# Changing a minibinder against inositol-phosphate phosphatase

Target, inositol-phosphate phosphatase: MKTPVGRDEAETVGDEEPKEPGRHVSTANVRDDHELARDLATEAGERLLELRERRFAAGDDPKAIRDAADLGSHRFLADALARLRPSDHLLSEEATREERLDPRRLTADRVWIIDPLDGTREYGEPGRADWAVHVALWERTPDAPEGRLVAGAVALPAQGRTLSTVEPPKLPGPAERPRIAVSRTRPPEFVERLAEQVGAELVPIGSAGAKIAAVLTGEVDAYVHAGGQYEWDSAAPVAVALAAGAHASRIDGSALTYNQADPTLPDILVSLPELAPMLLAGIRDLHR

Starting binder: MKKKERERKLRRFRRKFYRIARKFYKKHGNDFTSPENKEEAYAAFDKYLKKYKKFLKTGEFEDF

Backbone model:
């Protein structure tokens, strides 16, 4: 495990050194948001992998394993972000109701949106690799008053990789037959009809992050979901997808919006960019 | 229609679907928000789907 080199001054609480006139302040002394997202997602993922391996070897109950993992990953990420970005706010799947409803988040300019463990069911199933850690930064600026995702990472520890906005994946070309990732347990009602219309194969994969990563790595060509989700299910993998040049939208083609009072975000299309217009058209045909 | 012939025709429909999608993307990129671009994509899909549904129902292949 590699620790970051030194503390930069922006991350040290209470360390207020006066700036010297005429000196250039190097951004290299401040760990940038892309690297922070990658590093935190990767370390949380390593901790989750070690916990899982230890607890399965001990014969622990899968529900207890999942509950410990959810809480432990959240605490690690929340504590690290509080130290490293004390002025930023947090939206986490594992936050308390009081923490989620904190109105200071809604007026903040910088909000970390995390899913400490995406694919909890798959995490609790021995041998599955389709679970993930999501770390994303949403930022509001004068140029983007509705905010946008500016950095993100999806760690897939059982696959030995983290996809991030530090070095976004290079998108593969589409397969000869379209492949559409869908939820293992809650696939969209219309998705079989969509697959028939476009001649696609449906591929069940756990975790929203693993499904979007599968698009970015060429395992599938698209991911379609509807009928319920939250911001933390998609923020990090969408940040990476957009940085890689993939398509990401609601299933009606409208923009995905983040840091809302109600964090529900119930549907999504992520796809290789070439396929998005025809997939969106097919989805609309099925909703007429 | 024979099973192998049907499979070849289905592969031709998939190739056409990809060609239509790539042509749209080269022209417009990721811009699907304008009503004009949305209507163009919908019209191209409708043309594809009408021919595909006819093939599924009747076995008739109509090139497009």
């Amino acid at each position: 495990m590699k620790t970051p080199v030194g503390r930069d001054e922006a991350e040290t609480v209470g360390d207020e050194e006066p700036k010297e006139p005429g000196r250039h302040v190097s951004t290299a002394n401040v760990r940038d948001d892309h690297e922070l997202a990658r590093d935190l997602a990767t370390e949380a993922g390593e901790r989750l992998l070690e916990l899982r391996e230890r607890r399965f070897a001990a014969g622990d109950d899968p529900k207890a394993i999942r509950d410990a993992a959810d809480l432990g990953s959240h605490r690690f990420l929340a504590d690290a972000l509080a130290r490293l970005r004390p002025s930023d706010h947090l939206l986490s799947e594992e936050a308390t109701r009081e923490e989620r409803l904190d109105p200071r988040r809604l007026t903040a300019d910088r909000v970390w949106i995390i899913d400490p463990l995406d694919g909890t069911r798959e995490y609790g199933e021995p041998g599955r690799a389709d679970w993930a850690v999501h770390v994303a930064l949403w930022e509001r600026t004068p140029d983007a008053p509705e905010g946008r995702l500016v950095a993100g990472a999806v760690a897939l520890p059982a696959q030995g990789r983290t996809l991030s906005t530090v070095e976004p994946p290079k998108l593969p070309g589409p397969a000869e037959r379209p492949r559409i990732a869908v939820s293992r347990t809650r696939p969209p009602e219309f998705v079989e009809r969509l697959a028939e219309q476009v001649g696609a194969e449906l591929v069940p994969i756990g975790s929203a992050g693993a499904k979007i990563a599968a698009v970015l790595t060429g395992e599938v060509d698209a991911y379609v979901h509807a009928g319920g989700q939250y911001e933390w299910d998609s923020a990090a993998p969408v940040a990476v997808a957009l940085a890689a040049g993939a398509h990401a939208s609601r299933i009606d083609g409208s923009a995905l919006t983040y840091n809302q009072a109600d964090p529900t975000l119930p549907d999504i299309l992520v796809s290789l960019p070439e396929l998005a217009p025809m997939l969106l058209a097919g989805i609309r045909d099925l909703h007429r | 229609m024979k099973k192998k012939e049907r499979e070849r025709k289905l592969r031709r429909f998939r190739r056409k679907f990809y060609r239509i999608a790539r042509k749209f993307y080269k022209k417009h990129g990721n811009d699907f928000t304008s009503p004009e671009n949305k209507e163009e994509a919908y019209a191209a899909f409708d043309k594809y789907l009408k021919k595909y549904k006819k093939f599924l129902k009747t076995g008739e292949f109509e090139d497009f």

All structures and binding effects here, however plausible, were computed rather than measured.

## Mutant 1: Phe17 to Tyr, Tyr42 to Phe

Phe17, in the binder's first helix, lay against target Val198 and Met278. Tyr42, in the second, only grazed target Ala281. This mutant was predicted to be a far worse binder than the starting design, which remained the current lead.

Tyr17 kept the same partners, and Phe42 reached target Leu280, Ala281 and Arg284, but binder Ile20 and Ala21 lost hydrophobic contacts. A hydroxyl may have been unwelcome at position 17, missed at 42, or both.

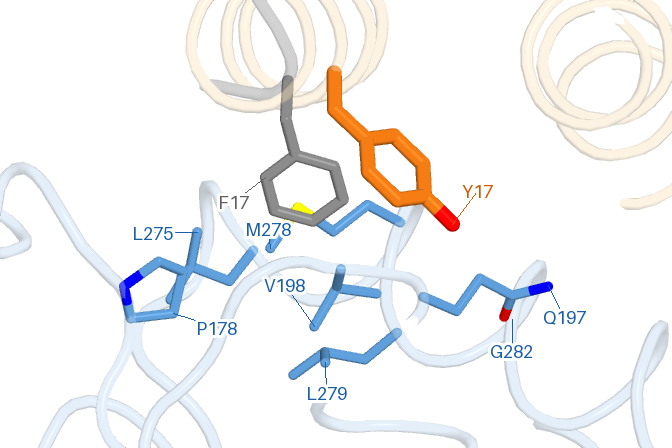
Phe17 to Tyr, with the old side chain gray, the new one orange and target residues, including Val198 and Met278, blue. Only one of the repeated predictions is pictured each time, with dashes for its possible hydrogen bonds; the text goes by what most predictions agree on, which may be fewer bonds.

## Mutant 2: Tyr42 to Trp, Tyr48 to Gln

In the second helix, Tyr42 brushed target Ala281 and Tyr48 hydrogen-bonded to the backbone of target Gln197. Relative to the current lead, the mutant was expected to bind much worse.

Trp42 met target Leu280, Ala281 and Arg284, while Gln48 found no lasting partner. The binder shifted, separating its Phe17 from target Val198. The bulkier ring or the lost hydrogen bond could have unseated it.

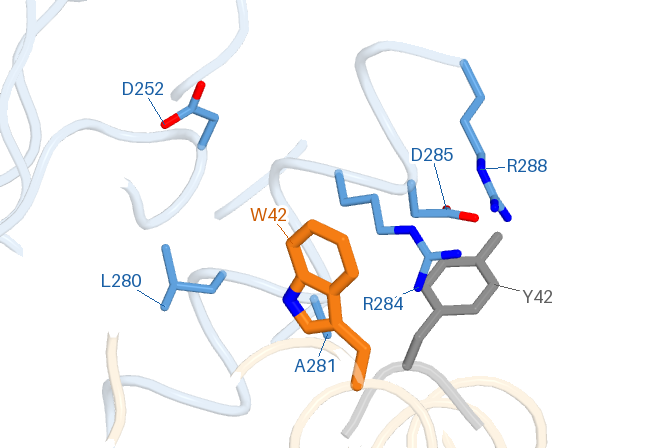
Tyr42 to Trp, with target Leu280, Ala281 and Arg284.

## Mutant 3: Phe17 to Leu, Tyr25 to Thr

These first-helix rings touched target Val198 and Met278 (Phe17) and Pro273 and Glu274 (Tyr25). With the two changes, predicted binding weakened.

Leu17 retained only Met278, and Thr25 scarcely reached its old partners. Both smaller side chains probably covered less of the target.

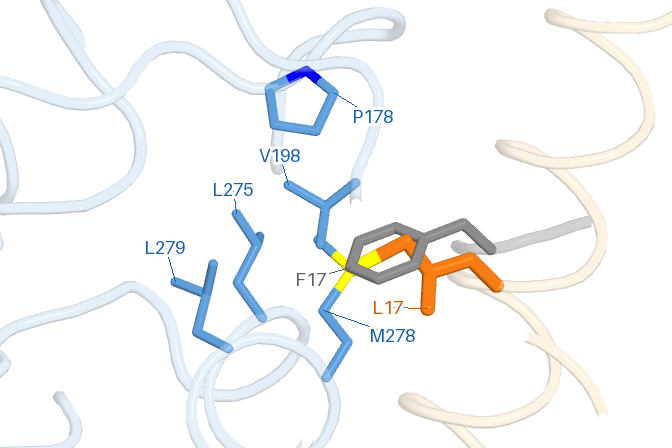
Phe17 to Leu, with target Val198 and Met278.

## Mutant 4: Arg14 to Lys, Phe45 to Ala

Arg14, in the first helix, touched target Gly199 and the similarly positive Arg177. Phe45, in the second, spanned target Gln197, Met278, Ala281, Gly282 and Asp285. In the model, the mutant bound about as strongly as the current lead and did not replace it.

The binder settled differently. Ala45 touched only target Pro277, while Lys14 hydrogen-bonded to the backbone of target Glu176 and binder Arg11 formed a salt bridge with that glutamate. These gains, and relief from charge repulsion, may have offset the missing ring.

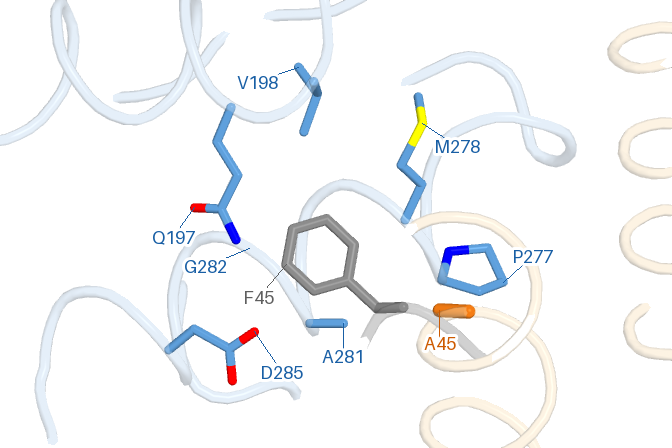
Phe45 to Ala, with target Pro277, Met278 and Ala281.

## Mutant 5: Tyr42 to Leu, Tyr52 to His

Both tyrosines sat in the second helix. Tyr42 skimmed target Ala281, while Tyr52 leaned on target Gln197 and hydrogen-bonded to the Glu196 backbone. The mutant was a much poorer predicted binder than the current lead.

It could not be placed reliably on the target, so contacts offered no explanation.

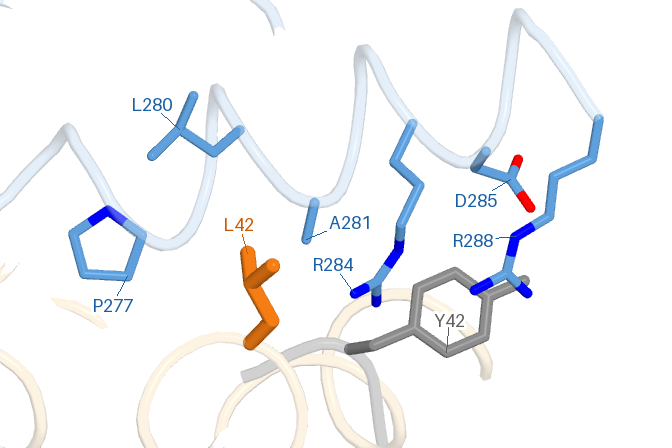
Tyr42 to Leu, with target Ala281 and Arg284.

## Mutant 6: Phe17 to Tyr, Tyr18 to Phe

In the first helix, Phe17 touched target Val198 and Met278. Tyr18 lay along the target loop from Pro174 to Pro178, touched Leu275 and hydrogen-bonded to the Ala175 backbone. Compared with the current lead, the mutant was expected to bind far worse.

Its position on the target was again uncertain. Moving the hydroxyl may have put a polar group in hydrophobic surroundings while costing a hydrogen bond.

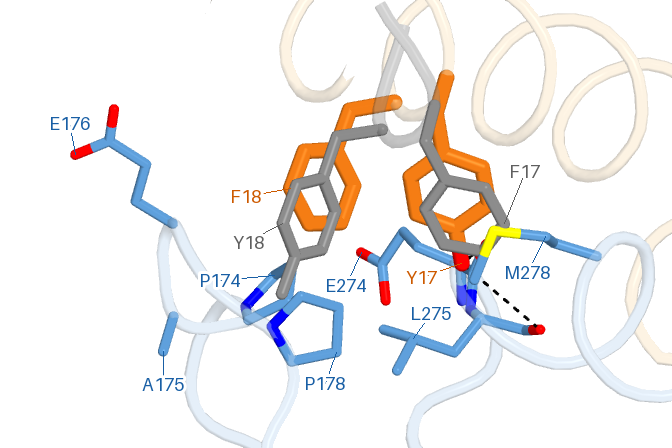
Tyr18 to Phe and Phe17 to Tyr, with target Ala175, Pro178 and Met278.

## Mutant 7: Tyr25 to Trp, Leu49 to Phe

Tyr25, in the first helix, rested on target Pro273 and Glu274. Leu49, in the second, touched only target Gln197. With these changes, predicted binding improved greatly, and the mutant became the current lead.

Trp25 kept the same partners, whereas Phe49 extended to target Val198, Ala281, Gly282 and Asp285. Small residues such as alanine and glycine leave room for a flat ring, making Phe49 a plausible contributor, although neither change was tested alone.

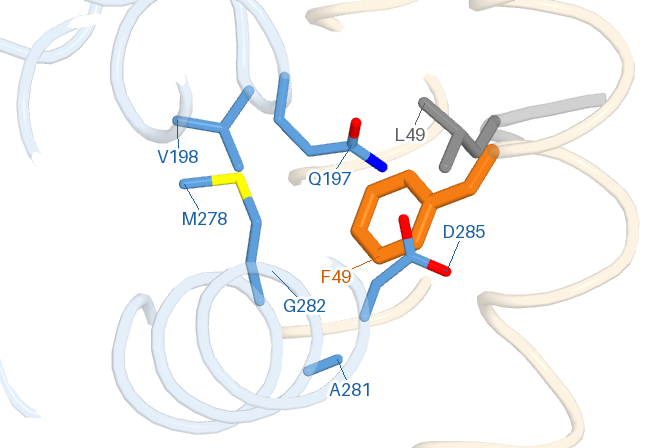
Leu49 to Phe, with target Gln197, Val198, Ala281, Gly282 and Asp285.

## Mutant 8: Thr33 to Ala, Tyr52 to Asn

Thr33, in the loop between the binder's helices, touched target Gly253. Tyr52, in the second helix, engaged target Gln197 and the Glu196 backbone. The mutant was computed to bind far less strongly than the current lead.

Ala33 still touched Gly253. Asn52 hydrogen-bonded to the Gln197 backbone but lacked the ring's packing, and binder Tyr18 and Ala21 left target Met278. A small polar group was perhaps a poor substitute for tyrosine.

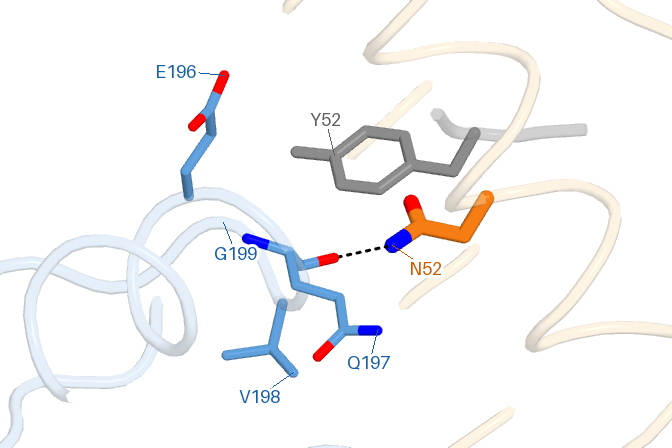
Tyr52 to Asn, with target Glu196 and Gln197.

## Mutant 9: Phe32 to Trp, Phe45 to His

The binder's loop residue Phe32 contacted target Ala276, Pro277 and Leu280, and second-helix Phe45 covered target Pro277, Met278 and Ala281. This mutant was modelled as a far worse binder than the current lead.

Trp32 hydrogen-bonded to target His247 but left Pro277. His45 hydrogen-bonded to the Met278 backbone but left Ala281. The new bonds apparently did not repay the altered packing. Since alanine at 45 had been tolerated in mutant 4, losing that phenyl ring was probably not the whole explanation.

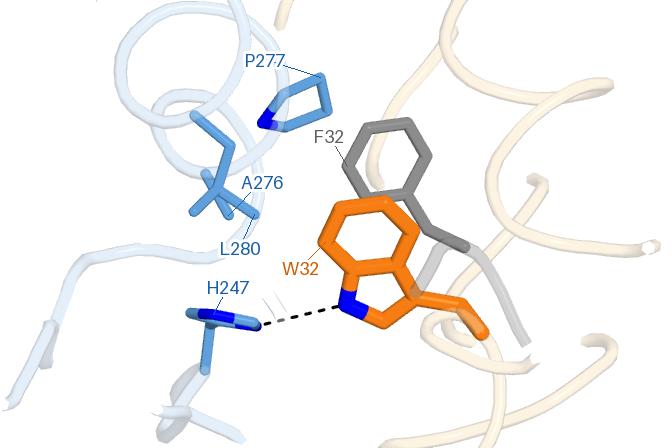
Phe32 to Trp, with target His247, Ala276, Pro277 and Leu280.

## Mutant 10: Arg14 to Tyr, Tyr18 to Asn

In the first helix, Arg14 touched target Arg177 and Gly199. Tyr18 bridged the target's Pro174 to Pro178 loop, Leu275 and Met278, hydrogen-bonding to the Ala175 backbone. Relative to the current lead, the mutant was expected to bind much worse.

Tyr14 kept its partners without the charge repulsion, but Asn18 made only glancing contacts. It was probably too short to fill the ring's space.

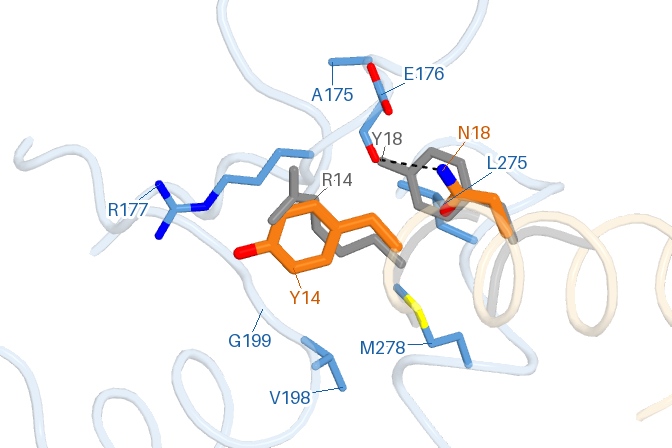
Tyr18 to Asn and Arg14 to Tyr, with target Ala175, Arg177, Gly199 and Leu275.

## Mutant 11: Arg22 to Lys, Trp25 to Tyr

Both first-helix residues lay against target Glu274, and Trp25 also touched Pro273. With these changes, computed binding weakened, so mutant 7 remained the current lead.

Tyr25 preserved both contacts, but Lys22 hardly reached Glu274. Lysine's shorter reach may have mattered, though the smaller ring could not be excluded.

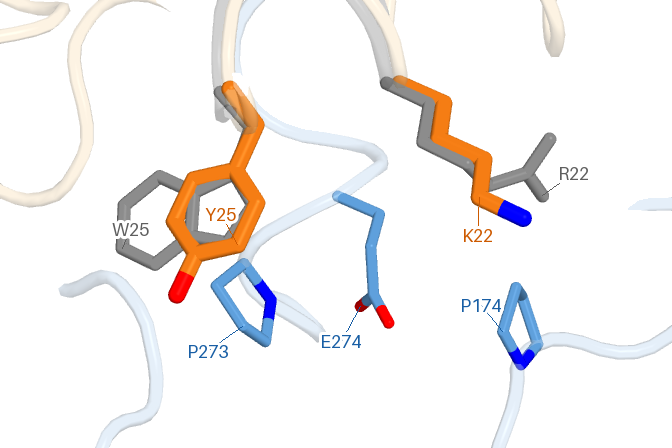
Trp25 to Tyr and Arg22 to Lys, with target Pro273 and Glu274.

## Mutant 12: Ala21 to Ser, Lys47 to Pro

Ala21, in the first helix, sat against target Pro277 and Met278. Lys47, in the second, had no persistent partner on the target. The mutant was predicted to bind more strongly than the current lead and took its place.

Ser21 kept alanine's contacts and hydrogen-bonded to the backbones of target Glu274 and Met278, although binder Tyr18 lost its bond to target Ala175. Serine plausibly helped by adding a hydroxyl with little bulk. Pro47 stayed off the target, and since proline tends to disturb helices, an indirect effect remained possible.

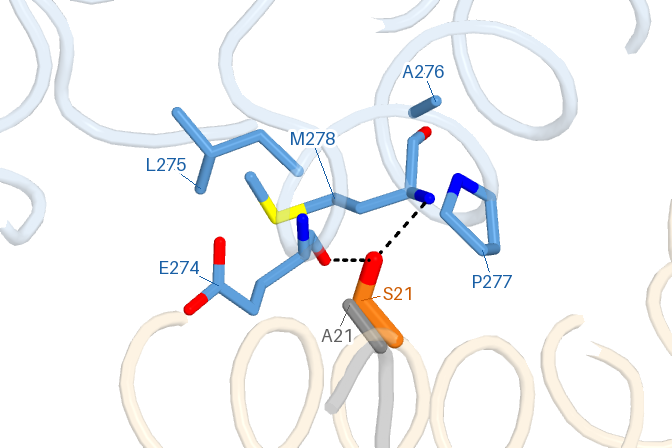
Ala21 to Ser, with target Glu274, Pro277 and Met278.

## Mutant 13: Ser21 to Asp, Lys38 to Arg

First-helix Ser21 hydrogen-bonded to the backbones of target Glu274 and Met278, and second-helix Lys38 to that of target Asp252. This mutant was a far worse predicted binder than the current lead.

No dependable placement emerged. Aspartate may have been at fault, since it would crowd a negative charge near Glu274 and normally cannot donate hydrogen bonds, but Arg38 could also have contributed.

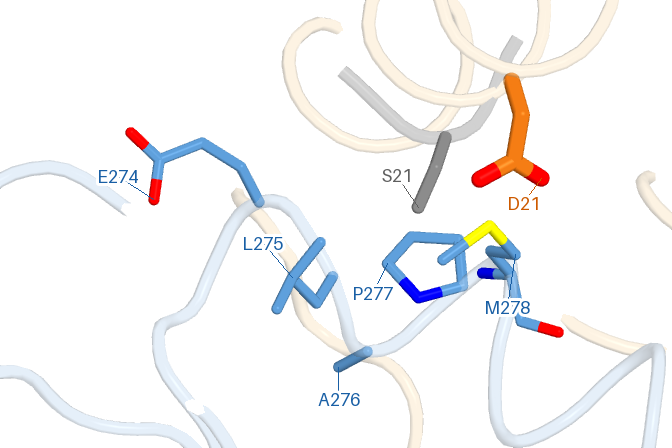
Ser21 to Asp, with the mutant overlaid on the earlier design's pose beside target Glu274 and Met278.

## Mutant 14: Trp25 to Tyr, Lys38 to Gln

Trp25, in the first helix, covered target Pro273 and Glu274, while Lys38, in the second, bonded to the target's Asp252 backbone. Relative to the current lead, the mutant was expected to bind better, and both changes were carried forward.

Tyr25 kept the same partners. Gln38 nestled against target Gly253 and hydrogen-bonded to its backbone, while binder Asn30 gained bonds to the backbones of target Gly245 and Ala246. This polar network may explain the gain. Trp25 to Tyr had also appeared in mutant 11, so its value probably depended on context.

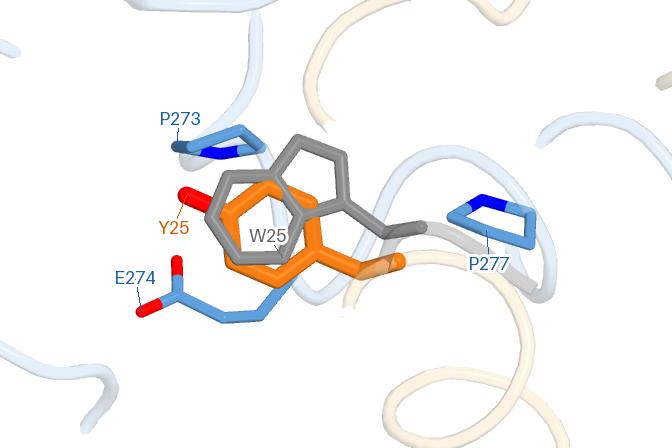
Trp25 to Tyr, with target Pro273 and Glu274.

## Mutant 15: Tyr25 to Trp, Asn30 to Val

First-helix Tyr25 touched target Pro273 and Glu274. Asn30, in the binder's loop, touched Pro273 too and bonded to the target backbone at Gly245 and Ala246. With these changes, modelled binding weakened.

Trp25 held tyrosine's contacts, but Val30 no longer engaged the target. Valine's side chain cannot hydrogen-bond, which offered the simplest explanation.

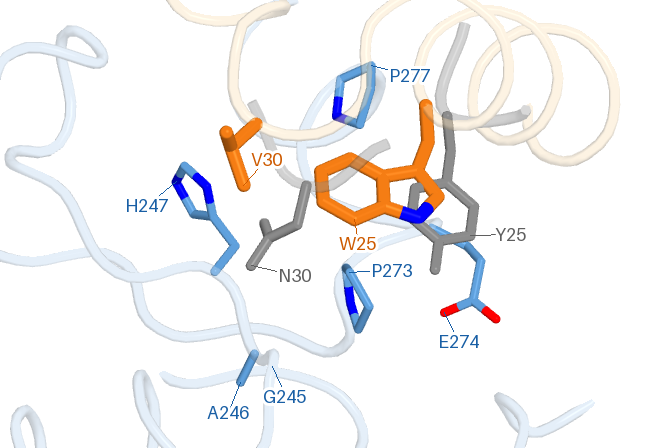
Tyr25 to Trp and Asn30 to Val, with target Gly245, Ala246, Pro273 and Glu274.

## Mutant 16: Tyr18 to Arg, Phe49 to Ser

First-helix Tyr18 now touched target Pro178 and Met278 and bonded to the Val198 backbone. Second-helix Phe49 covered target Gln197, Ala281, Gly282 and Asp285. The mutant was computed to bind less strongly than the current lead.

Arg18 moved to target Pro174 and Leu275, bonding to the Ala175 backbone, while Ser49 made only a hydrogen bond to Gln197. These polar contacts seemingly could not replace the rings' packing.

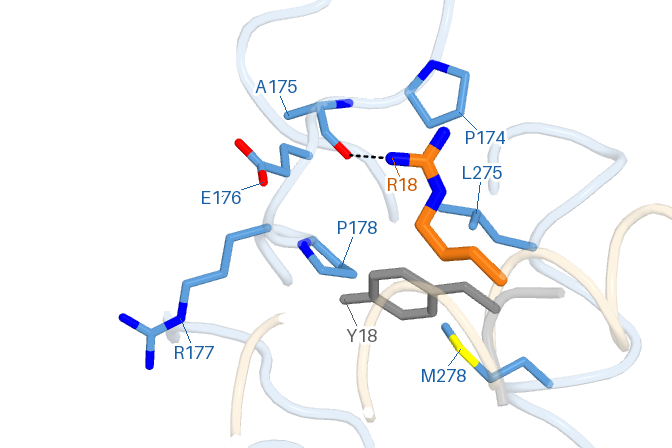
Tyr18 to Arg, with target Pro174, Ala175 and Leu275.

## Mutant 17: Phe17 to Gln, Phe49 to Glu

Phe17, in the first helix, lay against target Gln197 and Met278. Phe49, in the second, spanned target Gln197, Ala281, Gly282 and Asp285. This mutant was predicted to be a far worse binder than the current lead.

Gln17 retained only Met278. Glu49 formed a salt bridge with target Arg288 but sat beside the negative Asp285. Binder Tyr42 lost its hydrogen bond to Asp285, and binder Glu39 its salt bridge with target Arg284. Repulsion and lost packing probably outweighed the new ion pair.

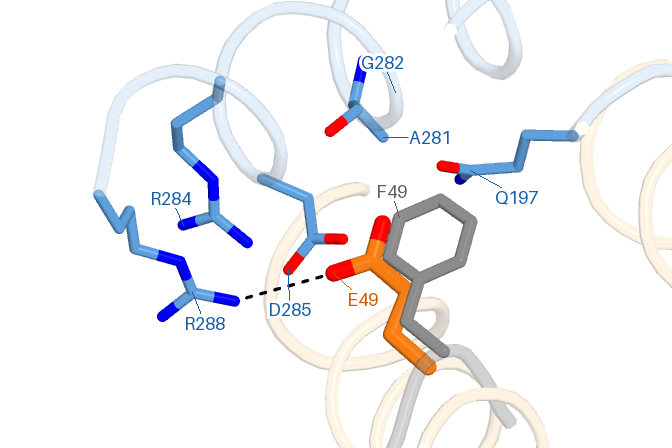
Phe49 to Glu, with target Asp285 and Arg288.

## The best design and what the target favored

Mutant 14 was best overall, predicted to bind far better than the starting design. It carried Ala21 to Ser, Lys38 to Gln, Lys47 to Pro and Leu49 to Phe, with position 25 back at tyrosine.

Final binder: MKKKERERKLRRFRRKFYRISRKFYKKHGNDFTSPENQEEAYAAFDPYFKKYKKFLKTGEFEDF

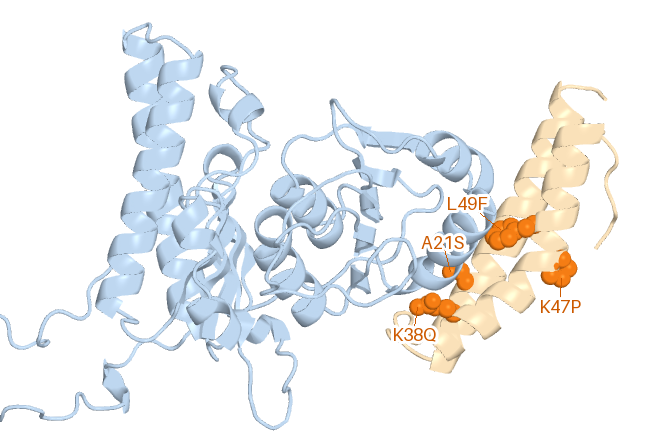
The final complex, with the target pale blue, the binder pale orange and side chains that differ from the start as orange spheres.

Because changes came in pairs, preferences at single positions remained inferences. The predictions favored an aromatic core on the binder: Phe17 and Tyr18 around target Met278, Phe49 over target Ala281 and Gly282, and Tyr52 against target Gln197. Every mutant that replaced Tyr42, which ended up hydrogen-bonded to target Asp285, fared far worse. Binder Phe24, Phe32 and Phe45 gathered around target Pro277, although Phe45 had been dispensable in one pairing. Binder position 25 accepted tyrosine or tryptophan against target Pro273 and Glu274.

Alongside this core, the predictions favored neutral polar side chains that reached the target's backbone, namely binder Ser21, Asn30 and Gln38. They disfavored shrinking the rings at binder positions 17, 18, 49 and 52, adding a hydroxyl at 17, and placing acids at 21 or 49, near the target's own Glu274 and Asp285.